A loop cysteine, the first of the CxxC pair typical of heavy-metal-associated domains, marked this site on an HMA domain-containing protein from the Terrabacteria group. The binder was an antibody Fv. Every structure, gain and setback described here was estimated by computation, not measured.

Target sequence: MRKSFKLDEIDCAVCAGKLEDAIKKLDGVTDAKVNFLTQKLTLEAADETFENVFESVVKLTADIEPDCEIVR

Starting design: VH: QVQLVQSGAEVKKPGASVKVSCKASGYTFTDYLMHWVRQAPGQGLEWMGYIVPLSGNAKYNEKFKGKATMTSDTSASTAYMELSSLRSDDTAVYYCARPASYHTVTLGYWGQGTTVTVSS VL: DIVMTQSPSTLSASVGDRVTITCKASQSINDKLAWYQQKPGKAPKLLISDASTLQSGVPSRFSGSGSGTEFTLTISSLQPDDFATYFCQQAYDDLITFGQGTKLEIK

Backbone model:
């Protein structure tokens, strides 16, 4: 499953890259993209685990970028 | 093939303004930031800021706030930097530069530079 | 701001020499360091990203190493085309800073 989410908001390009790298390292993530210019997270994971992986991504994002929310 | 082609050299008097252009080709202009870097004669490189072409938002080095204004025209794939209230110490080569990838600030592609000379 | 300090400021060397240029950051930047080459009258050219990743088309005699606060650029066997000024840059945050440069001159 591959889904995109709006970010509200990430405020630097390097911060987006750091968050993307961290998300890619989470268990169950097969691909991730955090685009500073479009303010989007694209997340890929297996269908059966996607919601659990997404919850891990939300938690990680809150830890790394506390001012950034992922919009469902 | 990515190319950044800048406008030609300018000679200005103190108090004038100048607008430097940077025309991009070989990639989707709105997919990457455009940075501006200056180099005074015989000196090192100094980052001035960047523009987000899609939104028109800019981020400036604090040193150049009020001096530089960065804009873009997405229909022309062209970035602009205007310098106001020119002084002799604004004499420099001004470069536009694009990141190597969309989420880094490592500058992979550079324009040829635009020499701005400010003299009495 | 993250201050980048290069050494030496000027380096004289002969063709065939092994040369090393050092760059120090005022704080840890992990591996987020780039190296540029600039020849007189020309734009800078990116040589190395992420401390050690050689860019496409850059000769293999160039290499980079380091992490944290101390980084090196090495040219294993200096060629005539390598006489230029070299700059480091931190790519750790959006407020880009460069080292002051190292001029590599023919002896």
């Amino acid at each position: 499953m591959r889904k995109s989410f709006k970010l509200d908001e990430i405020d630097c390009a390097v911060c987006a890259g750091k968050l993307e790298d961290a998300i890619k390292k989470l268990d169950g993530v097969t691909d991730a993209k955090v685009n500073f210019l479009t303010q989007k997270l694209t997340l890929e994971a297996a269908d059966e685990t996607f919601e659990n992986v997404f919850e891990s991504v939300v938690k990680l994002t809150a830890d790394i970028e506390p001012d950034c929310e992922i919009v469902r | 093939q990515v190319q950044l082609v800048q406008s030609g050299a300018e000679v200005k008097k103190p108090g004038a303004s100048v607008k430097v252009s940077c025309k991009a080709s070989g990639y989707t202009f709105t997919d990457y930031l455009m940075h501006w870097v200056r180099q005074a004669p015989g000196q090192g490189l100094e980052w001035m800021g960047y523009i987000v072409p899609l939104s028109g938002n800019a981020k400036y080095n604090e040193k150049f706030k009020g001096k530089a204004t960065m804009t873009s025209d997405t229909s022309a794939s062209t970035a602009y930097m205007e310098l106001s209230s020119l002084r002799s110490d604004d004499t420099a080569v001004y470069y536009c530069a694009r990141p190597a990838s969309y989420h880094t600030v490592t500058l992979g592609y550079w324009g040829q530079g635009t020499t701005v000379t400010v003299s009495s | 701001d993250i201050v980048m300090t290069q050494s030496p400021s000027t380096l004289s060397a002969s063709v065939g020499d092994r040369v090393t240029i050092t760059c120090k950051a005022s704080q840890s930047i992990n591996d987020k360091l780039a190296w540029y080459q600039q020849k007189p009258g020309k734009a800078p050219k990116l040589l190395i990203s992420d401390a050690s990743t050689l860019q496409s088309g850059v000769p293999s005699r160039f290499s980079g190493s380091g992490s944290g606060t101390e980084f090196t650029l090495t040219i294993s066997s200096l060629q005539p085309d390598d006489f230029a000024t070299y700059f480091c840059q931190q790519a750790y945050d959006d407020l880009i800073t460069f080292g002051q440069g190292t001029k590599l001159e023919i002896k």

Numbering is sequential along each chain, and binder residues are marked heavy or light. Initially, heavy L33, Y50 and V52 covered target F36 and L37, while light D94 and Y92 hydrogen-bonded to the target's A13–K18 stretch. Heavy Y102, H103 and V105 between them reached target V14, G17, E20 and N35. Each variant was made from the working design, the best up to that point.

## Variant 1

Heavy L54I/light I96A came out ahead in the prediction and became the working design. In CDR-H2, leucine had only grazed target L37, whereas isoleucine packed against it, perhaps helped by branching nearer the backbone. Light position 96 had no steady contact either way, but its contribution was not separated out.

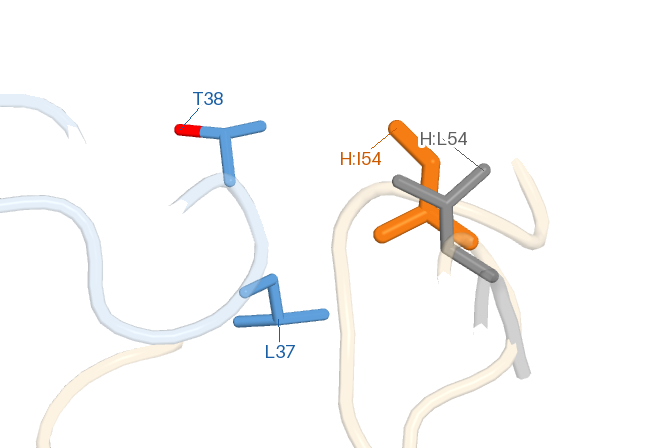
Heavy L54I is shown with the old side chain gray, the new one orange, and target L37 and T38 blue. Throughout, dashed lines are the polar contacts of just the one model drawn; the text counts only contacts that most of the models share.

## Variant 2

Heavy A58T/H103D came out behind in the prediction. The CDR-H3 histidine had touched target A16, G17 and E20 and hydrogen-bonded to the V34 backbone. Aspartate kept only G17 and put a negative charge near E20, suggesting repulsion. Heavy position 58 remained without steady contact.

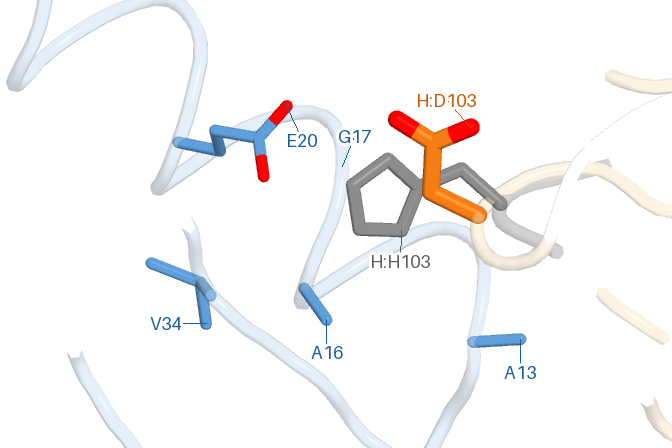
Heavy H103D is shown with target A16, G17, E20 and V34.

## Variant 3

With heavy Y50K/light Y92K, the design fell far behind in the prediction. Heavy Y50 had rested on target F36, and light Y92 had made a backbone hydrogen bond with target K18. No reliable pose emerged, but lysine plausibly suited neither an aromatic neighbor nor a positive one.

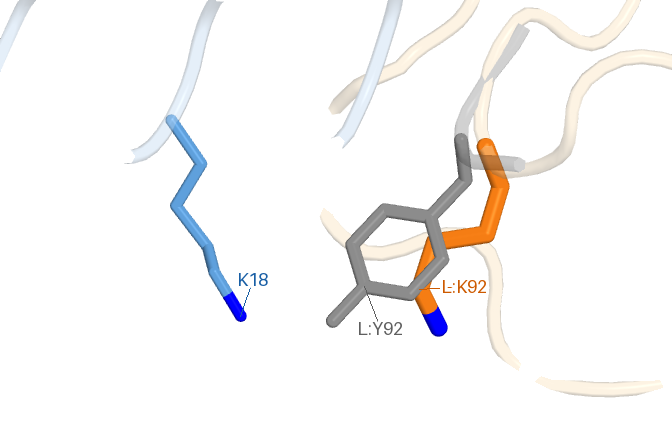
Light Y92K appears beside target K18.

## Variant 4

Heavy I54L/light D94I came out far behind, with no dependable predicted pose. Besides undoing the earlier isoleucine substitution, it removed a CDR-L3 aspartate that had touched target C12 and A13 and hydrogen-bonded to the A13 and V14 backbone. Exposed amides at a helix's start suit a carboxylate, and an isoleucine side chain cannot accept their hydrogen bonds.

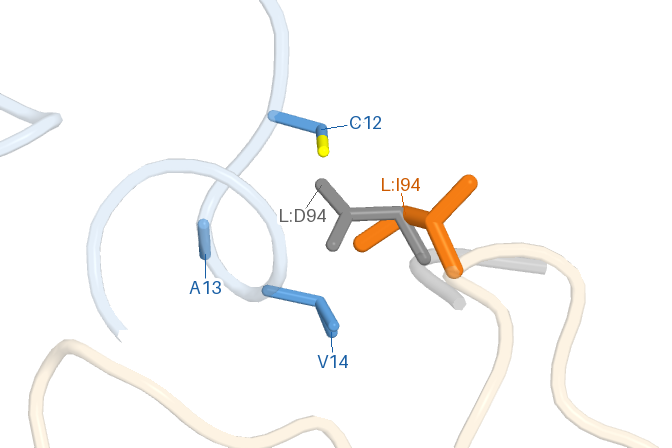
Light D94I is shown with target C12, A13 and V14.

## Variant 5

The prediction put light D93E/D94Y far behind. Light D93 had only brushed target V14, so losing the hydrogen bonds of light D94 seemed the likelier cause, although the new side chains could not be placed with confidence.

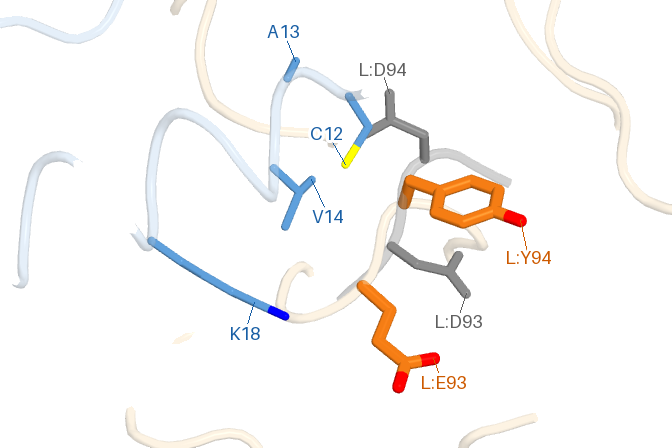
Light D93E/D94Y appears with target C12, A13, V14 and K18.

## Variant 6

Heavy L33P/I54R finished behind in the prediction. In CDR-H1, proline kept leucine's contact with target L37 but lost F36, while arginine lay against target T38 instead of L37. Heavy V52 picked up target F36, apparently without making up for the lost hydrophobic packing.

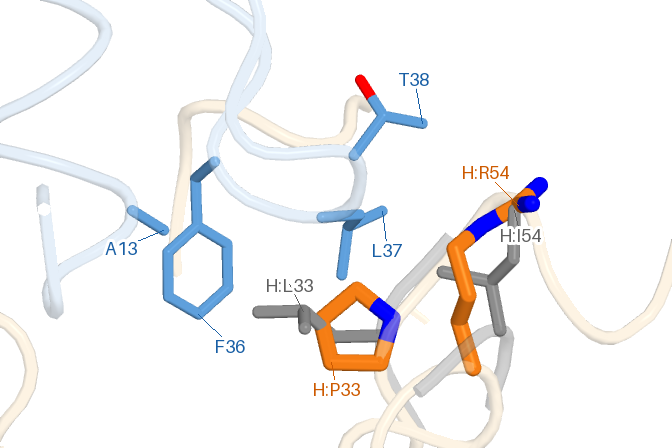
Heavy L33P/I54R is shown with target F36, L37 and T38.

## Variant 7

Heavy L33W/P53V landed far behind in the prediction. The leucine had touched target F36 and L37, while the proline barely reached L37. The new pose was uncertain; tryptophan may have crowded the patch, or losing proline may have reshaped CDR-H2.

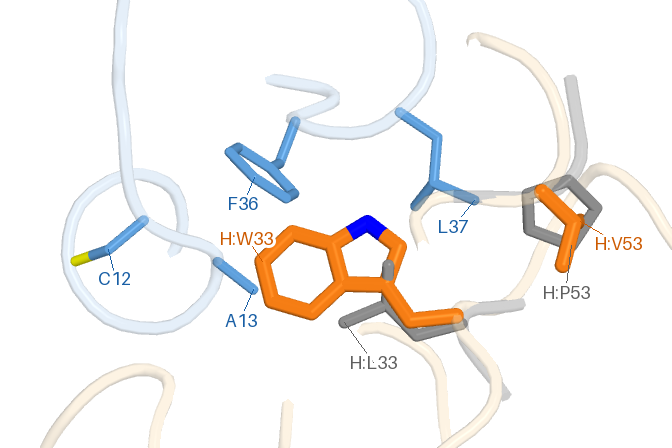
Heavy L33W/P53V is laid onto the earlier pose near target F36 and L37.

## Variant 8

Heavy I54K/light Y92L also came out far behind, without a trustworthy predicted pose. A charge replaced the isoleucine beside hydrophobic target L37, and leucine replaced the tyrosine at target K18. Either could have hurt, though a backbone hydrogen bond alone did not explain a need for tyrosine.

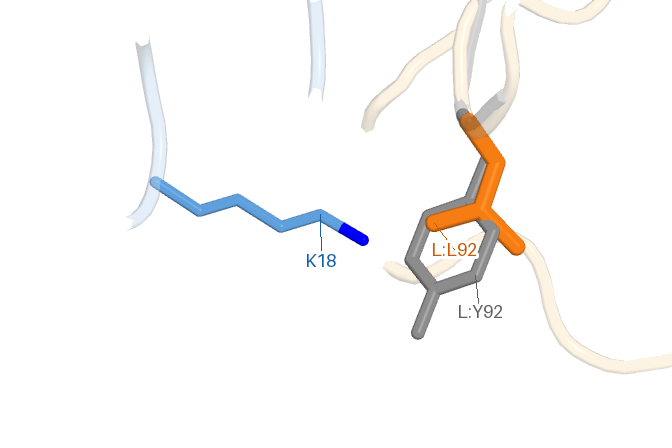
Light Y92L is shown beside target K18.

## Variant 9

The prediction placed heavy V105W/light D94R far behind. Arginine reversed the charge facing the target's A13 and V14 amides, and bulky tryptophan replaced a valine that had skimmed target V14. Without a reliable pose, both remained possible causes.

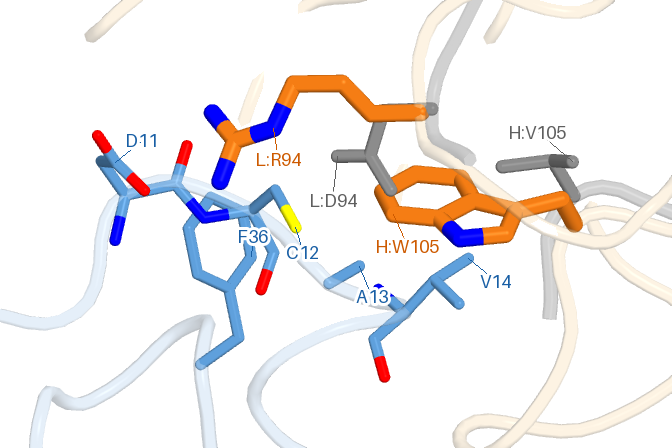
Heavy V105W/light D94R is laid onto the earlier pose near target C12, A13 and V14.

## Variant 10

Heavy Y102L/light D94L ended far behind in the prediction, its pose unresolved. Heavy Y102 had rested against target N35. Every replacement of light D94 had now fared similarly, pointing to its hydrogen bonds, although each came with a second substitution.

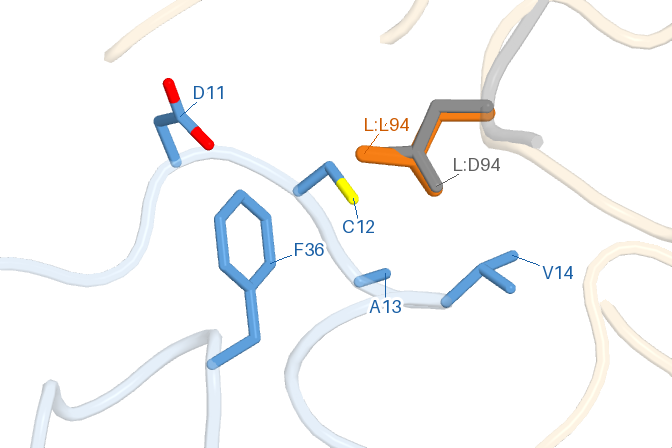
Light D94L is laid onto the earlier pose near target C12, A13 and V14.

## Variant 11

Heavy Y102E/T104A came out ahead in the prediction and was carried forward. Glutamate gave up tyrosine's contact with target N35, while alanine settled against target A13 and V14, where threonine had made no steady contact. Heavy K59 gained a hydrogen bond to the target D11 backbone, and heavy H103 released target G17, E20 and V34. The smaller alanine may have allowed a closer fit, but neither substitution was tested alone.

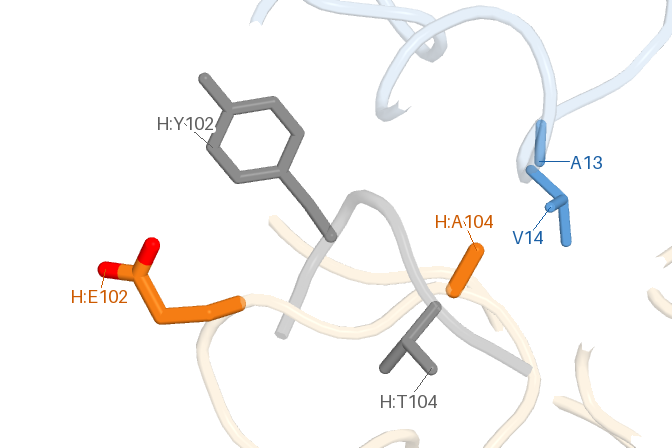
Heavy Y102E/T104A is shown with target A13 and V14, the old binder laid onto the new pose.

## Variant 12

Heavy N57K/light L95N moved ahead in the prediction, and both substitutions joined the working design. Heavy N57 had lacked a steady partner, whereas the longer, positive lysine formed a salt bridge with target E9. That pairing probably helped, since light position 95 showed no steady contact before or after.

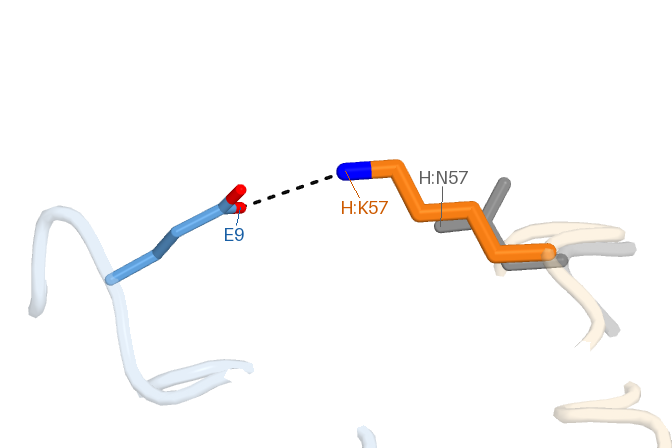
Heavy N57K appears beside target E9.

## Variant 13

The prediction left heavy V52T/H103D behind the working design. Threonine kept valine's contact with target L37, and aspartate met target F36 where histidine had no longer held a steady contact. Both put polar groups against hydrophobic surface, a likely cost, and heavy A104 lost target A13 and V14.

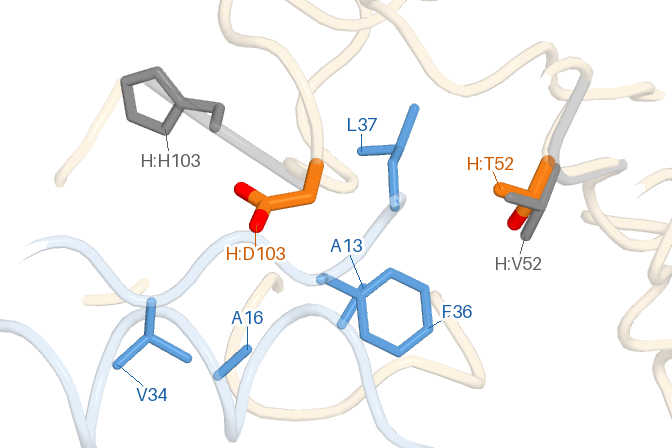
Heavy V52T/H103D is shown with target F36 and L37, the old binder laid onto the new pose.

## Variant 14

Heavy T30G/V52Y came out far behind in the prediction. Glycine, like threonine, only grazed target L37. Tyrosine still packed on L37, but heavy I54 no longer did, suggesting that the large ring displaced its neighbor.

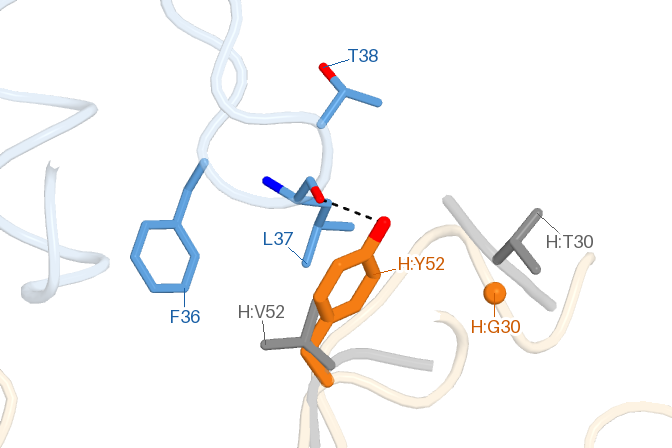
Heavy T30G/V52Y appears with target F36, L37 and T38.

## Variant 15

With heavy V105Q/light Y92M, the design dropped far behind in the prediction. Glutamine stayed against target V14, while methionine touched target K18 without the earlier backbone hydrogen bond. Heavy H103 regained target A16, G17 and V34 as heavy A104 lost A13 and V14, possibly a poor exchange.

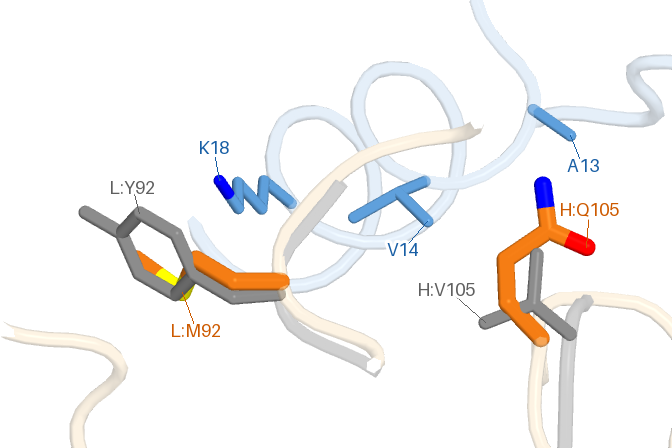
Heavy V105Q/light Y92M is shown with target A13, V14 and K18.

## Variant 16

Heavy D31Y/I54Y came out behind in the prediction. Heavy position 31 still only brushed target L37, and heavy Y54 kept L37 while adding target T38. These contacts did not explain the setback.

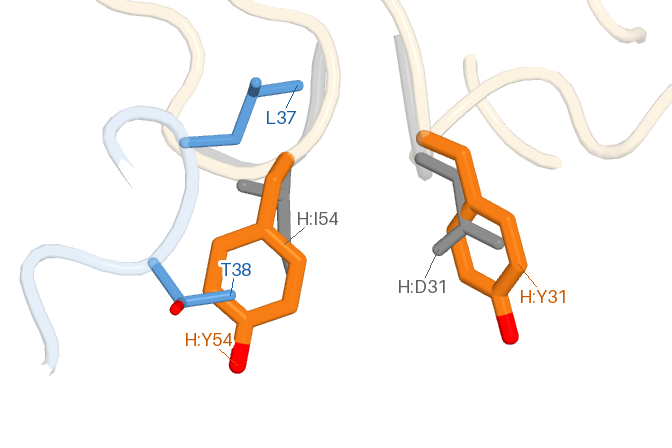
Heavy D31Y/I54Y appears with target L37 and T38.

## Variant 17

Heavy V52Y/V105I finished far behind, with no convincing predicted pose. The valines had packed against target L37 and V14, respectively. As in variant 14, tyrosine may have been too large, though the isoleucine could also have contributed.

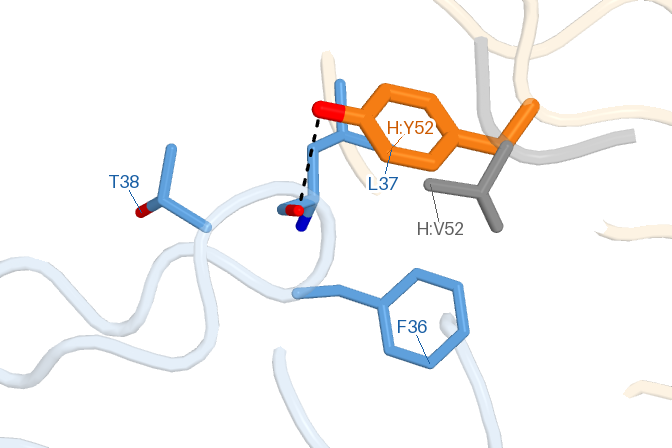
Heavy V52Y is shown with target F36, L37 and T38.

## The final design and the site's preferences

The best design was variant 12, far ahead of the start in the prediction and with a confidently modelled interface. It carried heavy L54I/N57K/Y102E/T104A and light L95N/I96A.

Final design: VH: QVQLVQSGAEVKKPGASVKVSCKASGYTFTDYLMHWVRQAPGQGLEWMGYIVPISGKAKYNEKFKGKATMTSDTSASTAYMELSSLRSDDTAVYYCARPASEHAVTLGYWGQGTTVTVSS VL: DIVMTQSPSTLSASVGDRVTITCKASQSINDKLAWYQQKPGKAPKLLISDASTLQSGVPSRFSGSGSGTEFTLTISSLQPDDFATYFCQQAYDDNATFGQGTKLEIK

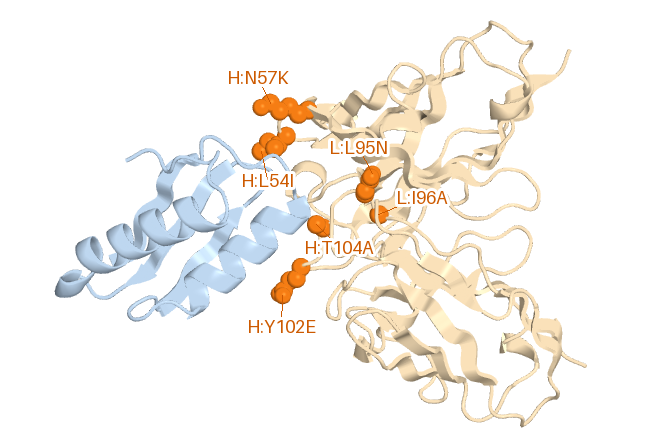
The final complex is shown with the target pale blue, the binder pale orange and the changed side chains as orange spheres.

The predictions favored medium-sized aliphatic side chains around target F36 and L37, supplied by heavy L33, V52 and I54, alongside aromatic heavy Y50. At target A13 and V14, they favored the carboxylate of light D94 for the backbone and small, nonpolar heavy A104 and V105 for packing. At the edges, heavy K57 paired with target E9, heavy K59 with the target D11 backbone, and light Y92 with target K18.

Because substitutions came in pairs, these individual preferences remained inferences. The predictions argued against replacing light D94 or Y92, putting aspartate at heavy position 103, and introducing charges or bulky rings around target F36 and L37.